Interviewer: Which surface of the target, a shikimate kinase from Planctomycetia, does this minibinder cover?

Designer: An exposed strand near the C-terminus and the helix that follows it. The binder's third strand pairs with the target's strand, while its sheet rests against the helix. All structures and binding outcomes here are computed, not measured.

Interviewer: The target sequence is: MTRATLGSVPRLVLMGLRCAGKSTVARLLAERTGLGWEDLDDRTAQLMGVPSAGEGIVRQGLAAFRDAESRSLRQALEGPGGAAIVALGGGTPTAPGAAGLLRSARAAQGPGRAVVVYLHAPAWVLAARMRAGGAAGRPALLNDPGRSAADEVSQLYEQRDGLYRELADAVVEVGDAQQGRILSAVTAAWGIG

The starting binder is: MEREEIPIEDVPPERIAAIRAEAEDFADQPLKIFKMKDPDGEEFLVYQFRNEEGREFHILKDA

Computed backbone of the complex, before any changes:
């Protein structure tokens, strides 16, 4: 079986809100292709010197987290050691300069080229997944006491969906789709086989 | 990646209309329909809209 990574395979960047399945899809695609993958939240936590992205937000604040997130994204997209498959954090495209980095990677010719895929589900689907998954250990991002994590996802969806659609090469609807179908569709959008 | 293009005329018009409604701002863009297999070998359909810039919107449905 010839590996698909010979030559200039573009980086796959998975974008989407919490509970869209980005890290799971990234890991499974990495397993199937033999390519490396990373969850950008892990890189951001490492840059901040904290055990997790959630701790980074709690200990250092959202603004500091977003600044570190921007640096992490630049490293992942433009650094020599970035993974072939990158799952963004749920809010990564809103970090300072992140949209510009993503647009540049999409437009690049040759090394540094990326295909950006938005894993999309309706806000109510994401909210339902959040409720079913229980506490994730992540702090509230909108800092709105009395709002459930599920309701926050709906508000973040309204704030972010338009930007994410604009930044994506392809939007893949993941609402009621089975995981295997999502993997096949993302692979097709990525353009490897 | 195994996929087989299905002529749009082979899909009931009411299903096409529903799919276009799901595609929102891509509803009026060129549409291709592919039959694909998931990793377990089960068939499903991808409704792929593509605009003039080459951006895509993919809707996944039962075959």
């Amino acid at each position: 079986m010839t590996r698909a990574t010979l030559g200039s395979v573009p980086r796959l960047v998975l974008m989407g809100l919490r509970c869209a399945g980005k890290s799971t899809v990234a890991r499974l695609l990495a397993e199937r292709t033999g390519l490396g993958w990373e969850d950008l939240d892990d890189r951001t936590a490492q840059l901040m010197g904290v055990p997790s992205a959630g701790e980074g937000i709690v200990r250092q604040g959202l603004a500091a987290f977003r600044d570190a997130e921007s640096r992490s994204l630049r490293q992942a997209l433009e650094g020599p050691g970035g993974a072939a498959i990158v799952a963004l954090g749920g809010g990564t495209p809103t970090a300072p300069g992140a949209a510009g980095l993503l647009r540049s990677a999409r437009a690049a010719q040759g090394p540094g080229r990326a295909v950006v895929v938005y894993l999309h589900a309706p806000a109510w689907v994401l909210a339902a997944r959040m409720r079913a998954g229980g506490a994730a250990g992540r702090p509230a991002l909108l800092n709105d006491p009395g709002r459930s994590a599920a309701d926050e996802v709906s508000q973040l969806y309204e704030q972010r969906d338009g930007l994410y659609r604009e930044l994506a090469d392809a939007v893949v609807e993941v609402g009621d789709a089975q995981q295997g179908r999502i993997l096949s569709a993302v692979t097709a959008a990525w353009g490897i086989g | 990646m195994e996929r087989e293009e299905i002529p749009i005329e082979d899909v009931p018009p009411e299903r096409i209309a529903a799919i276009r409604a799901e595609a929102e701002d891509f509803a009026d863009q060129p549409l291709k329909i592919f039959k694909m297999k998931d990793p377990d070998g089960e068939e499903f359909l991808v409704y792929q809209f593509r605009n003039e810039e080459g951006r895509e919107f993919h809707i996944l449905k039962d075959a």

Each candidate changes the incumbent, the best design so far. Is His58Asn a gain, a loss or neutral?

Designer: The binder's His58, in strand three, makes backbone hydrogen bonds with the target's Val171 and Glu173 and rests on Val172. The prediction is a loss. Asparagine keeps those bonds and adds another to Val171's backbone, but gives up Val172, and the binder's Phe57 leaves Glu173. Nonpolar contact probably matters more here than an extra hydrogen bond.

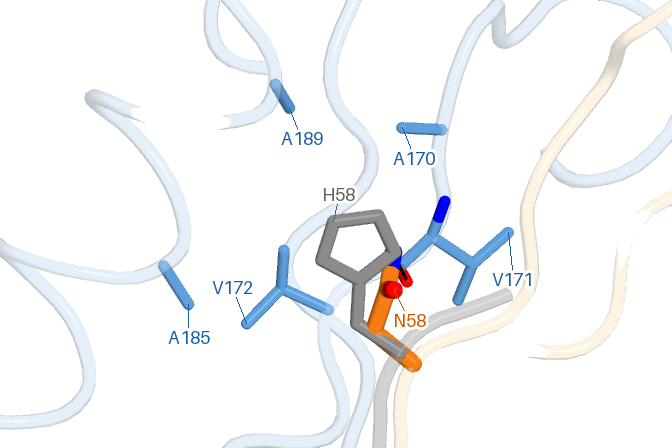
His58Asn near the target's Val171 and Val172, with the old side chain gray, the new one orange and target residues blue. Only one of the repeated predictions is pictured each time, with dashes for its possible hydrogen bonds; some don't hold up in repeat predictions, and the text doesn't count them.

Interviewer: Does Arg55Trp impair binding?

Designer: Arg55, also in strand three, hydrogen-bonds to the backbone of the target's Glu166, though it sits near the like-charged Arg106. Yes, predicted binding is severely impaired. No reliable pose emerges, perhaps because a rigid ring cannot copy arginine's reach to that backbone.

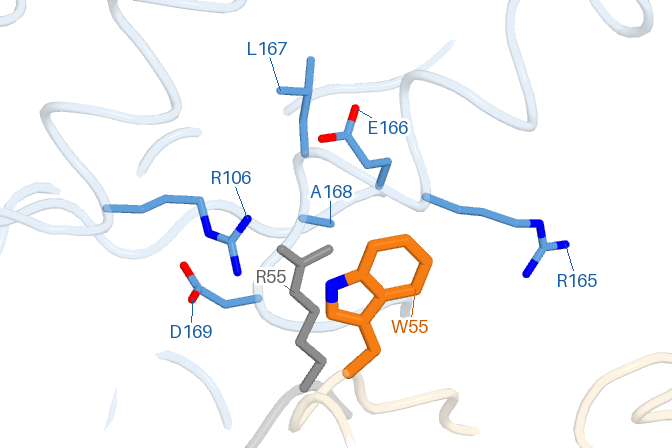
Arg55Trp beside the target's Arg106 and Glu166.

Interviewer: Is Glu56Asp an upgrade?

Designer: Glu56 pairs its backbone with the target's Asp169 and Val171 and lies against Ala170. No, it is a large predicted downgrade. Aspartate retains Ala170 and Val171 but loses Asp169, and the binder's Glu22 approaches the like-charged Glu173. Aspartate suits strands less well, which may loosen the pairing.

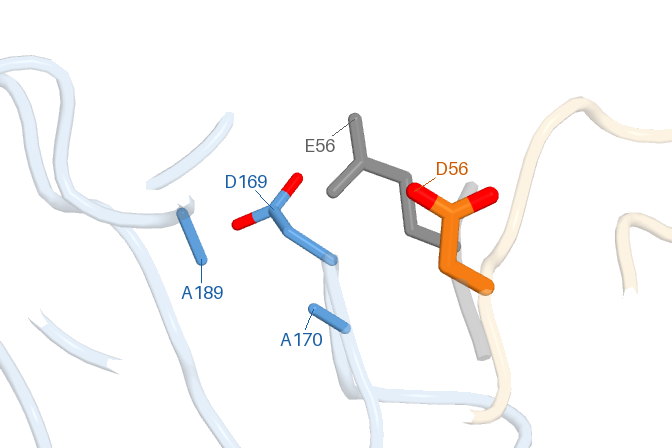
Glu56Asp with the target's Asp169 and Ala170.

Interviewer: What consequence does Pro39Arg have?

Designer: Pro39, in the loop after strand one, nestles against the target's Arg32 and Gly180. Modelled binding becomes much weaker. The new arginine faces Arg32, suggesting repulsion. The binder's Asp38 gains a salt bridge to Arg181 but leaves Gly180, and its Lys37 and Phe44 lose the target's Ser184.

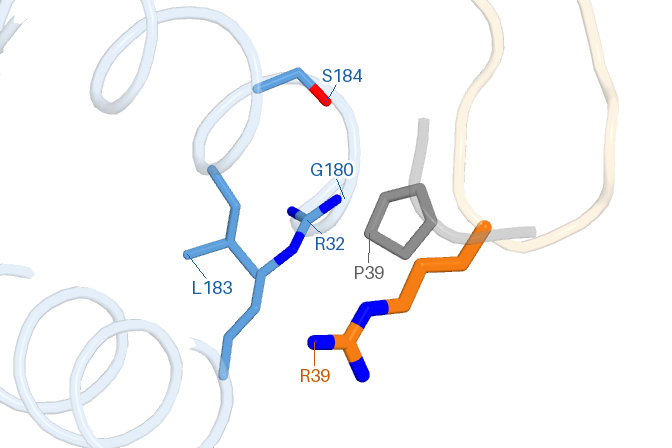
Pro39Arg near the target's Arg32 and Gly180.

Interviewer: How would you label Phe57Asp?

Designer: Phe57, in strand three, lies across the target's Val171 and Glu173. A large predicted loss, with no dependable pose. Aspartate would cover the valine poorly and bring negative charge toward the glutamate, which may explain it.

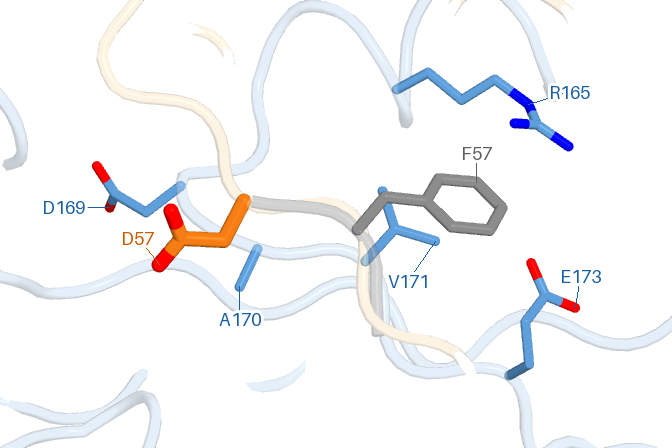
Phe57Asp laid onto the earlier design's pose, with the target's Val171 and Glu173.

Interviewer: Does Phe44Leu harm binding?

Designer: Phe44, in strand two, presses on Arg181 and Ser184 of the target helix. Yes, heavily, in the prediction. Leucine only grazes those residues, Ala185 and Ala188. The binder shifts, gaining contacts with Arg165 and a salt bridge to Arg181, while its Met1, Met36 and Lys37 lose Ser184. The broad ring seems to seat the sheet on the helix.

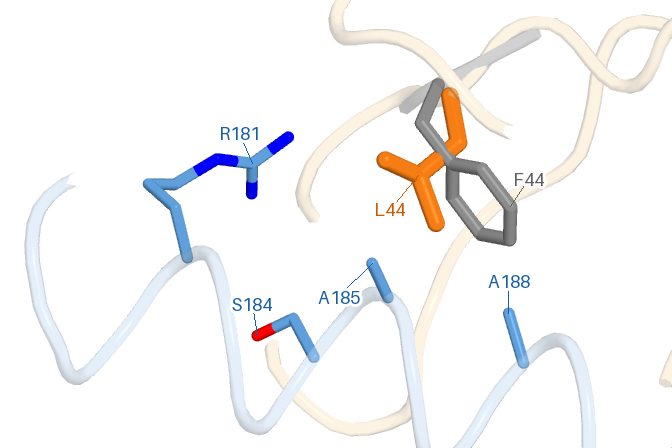
Phe44Leu with the old binder laid onto the new pose, near the target's Arg181 and Ser184.

Interviewer: Would Asp38Gln be an upgrade?

Designer: Asp38, in strand one, touches the target's Gly180 and Arg181. No, a computed downgrade. Glutamine keeps both, and the binder's Glu42 gains a salt bridge to Arg181, but Lys37 loses its backbone bond to Ser184 and Pro39 loses Arg32 and Gly180. The short aspartate may help shape the adjoining loop.

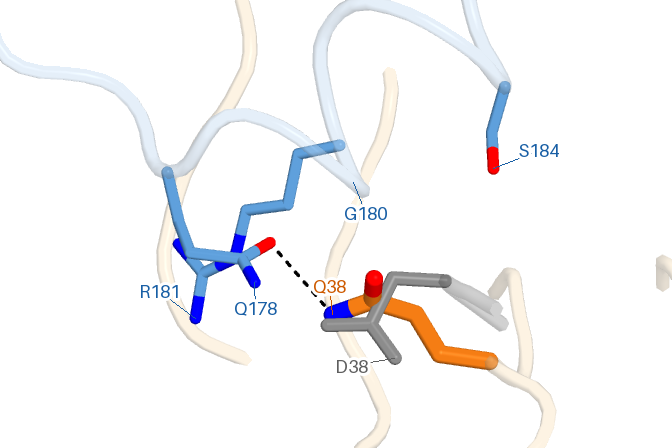
Asp38Gln beside the target's Gly180 and Arg181.

Interviewer: What does Lys61Asn do to binding?

Designer: Lys61, in strand three, only brushes the target's Arg181. Predicted binding becomes weaker. Asparagine brushes it too, while the binder's Glu22 moves near the target's Glu173. That could add repulsion, but the contacts offer no clear explanation.

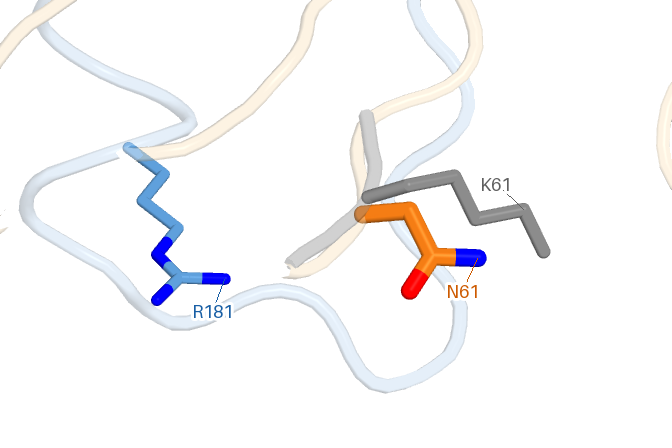
Lys61Asn with the target's Arg181.

Interviewer: Gain, loss or neutral for His58Trp?

Designer: His58, again, pairs with the target's Val171 and Glu173 and touches Val172. A predicted gain, making this the incumbent. Tryptophan keeps all that and reaches Ala185, Ala188 and Ala189 on the helix. It apparently fills a nonpolar hollow that histidine and asparagine are too small to cover.

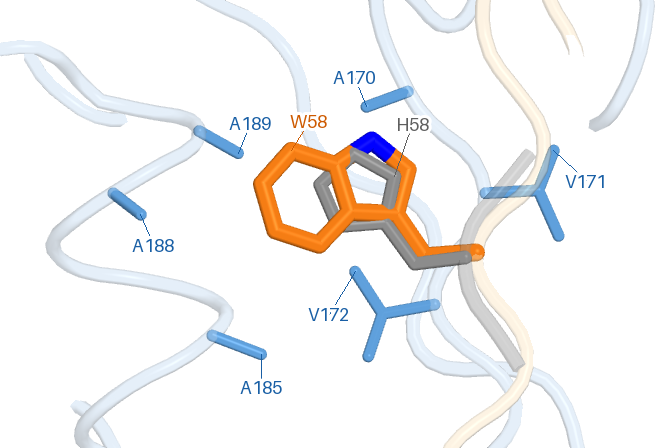
His58Trp among the target's Val172, Ala185, Ala188 and Ala189.

Interviewer: On that background, does Phe57Leu impair binding?

Designer: Phe57 still covers the target's Val171 and Glu173. No, it improves modelled binding and joins His58Trp in the incumbent. Leucine touches the same residues, although the binder's Glu24 loses its salt bridge to Arg165. Given the aspartate result, nonpolar character seems to matter, but the contacts don't show why leucine beats phenylalanine.

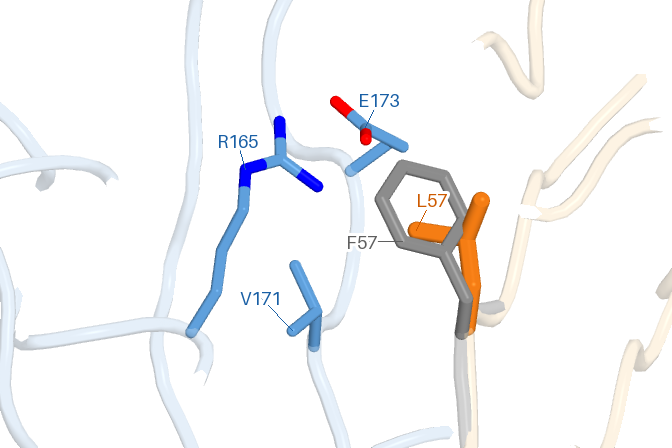
Phe57Leu near the target's Arg165, Val171 and Glu173.

Interviewer: Is Arg55Trp an upgrade on this incumbent?

Designer: Here Arg55 leans on the target's Arg106 and still bonds to Glu166's backbone. No, a steep predicted downgrade. Tryptophan touches Glu166 without that bond. The binder's Met36 gains Ala188 and Trp58 gains Ala170, but Glu56 unpairs from Asp169, and Met1 leaves Ser184 and Thr187. Arginine probably secures this end of the strand pairing.

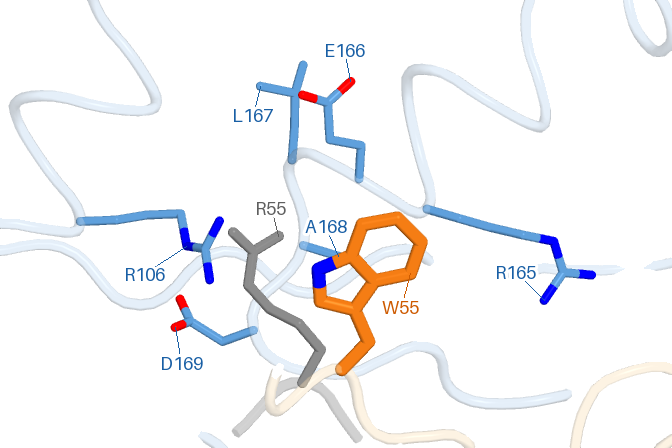
Arg55Trp with the target's Arg106, Glu166 and Asp169.

Interviewer: What follows from Arg50Glu?

Designer: Arg50, in strand two, has no lasting contact with the target. Predicted binding is essentially unchanged, so the incumbent stays. Glutamate makes no steady contact either, which is probably why the charge reversal is tolerated.

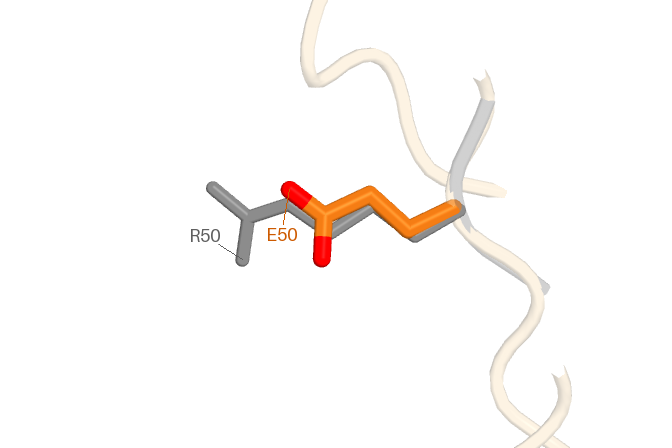
Arg50Glu, with no target residue close enough to draw.

Interviewer: Which label does Gln48Arg get?

Designer: Gln48, also in strand two, makes no persistent target contact. A computed gain, and it is carried forward. Arginine stays clear of the target too, so the contacts don't explain the improvement.

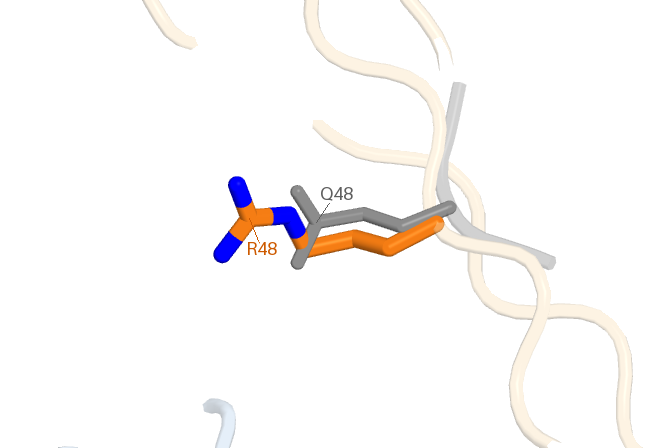
Gln48Arg, with no target residue near enough to show.

Interviewer: Is binding impaired by Phe44Ser?

Designer: The incumbent's Phe44 sits on the target's Arg181 and Ser184. Yes, predicted binding suffers greatly, and no convincing pose appears. Small, polar serine presumably leaves a gap against the helix.

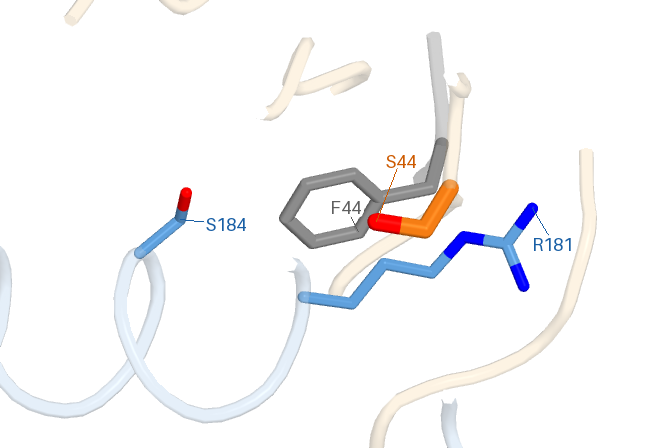
Phe44Ser near the target's Arg181 and Ser184.

Interviewer: Is Phe44Val an upgrade?

Designer: It replaces the same ring on Arg181 and Ser184. No, a major predicted downgrade, again without a trustworthy pose. Valine is nonpolar and suits strands, so together with leucine and serine it suggests that the ring's size and flat shape matter.

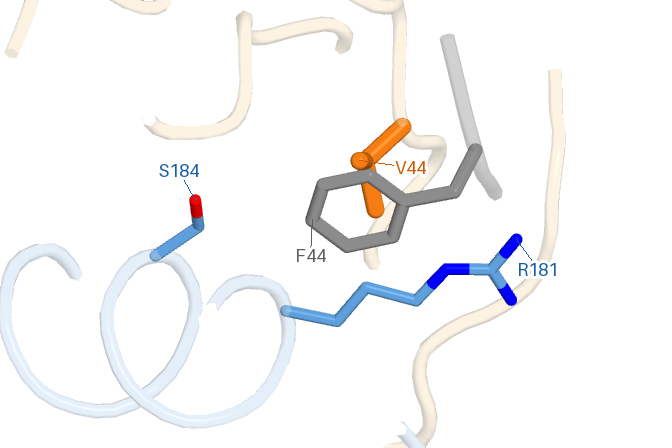
Phe44Val beside the target's Arg181 and Ser184.

Interviewer: Which design comes out best overall?

Designer: The one carrying Gln48Arg/Phe57Leu/His58Trp. It is predicted to bind far better than the start, with a confidently modelled interface.

Its sequence is: MEREEIPIEDVPPERIAAIRAEAEDFADQPLKIFKMKDPDGEEFLVYRFRNEEGRELWILKDA

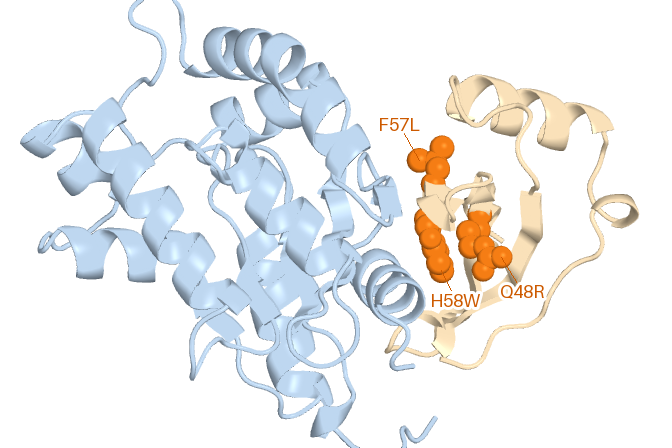
The final complex, with the target pale blue, the binder pale orange and the changed side chains as orange spheres.

Interviewer: So what does this target want from a binder?

Designer: The predictions favor a strand whose backbone, at binder positions 56 and 58, pairs with the target's Asp169, Val171 and Glu173. Along it they prefer arginine at 55 to reach Glu166, glutamate over aspartate at 56, nonpolar leucine at 57, and bulky tryptophan at 58 to fill the space between Val172 and the helix alanines.

Against the helix, they favor the binder's Phe44, Asp38 and Pro39. Its Leu60 also lies on that helix and its Asp62 forms a salt bridge with the target's Arg181, though neither is varied. Binder residues Arg48 and Lys61 are preferred for unclear reasons.

The predictions disfavor shrinking binder positions 44 or 58, tryptophan at 55, and placing like charges opposite the target's Arg32 or Glu173. A new salt bridge does not appear to make up for lost packing and backbone bonds.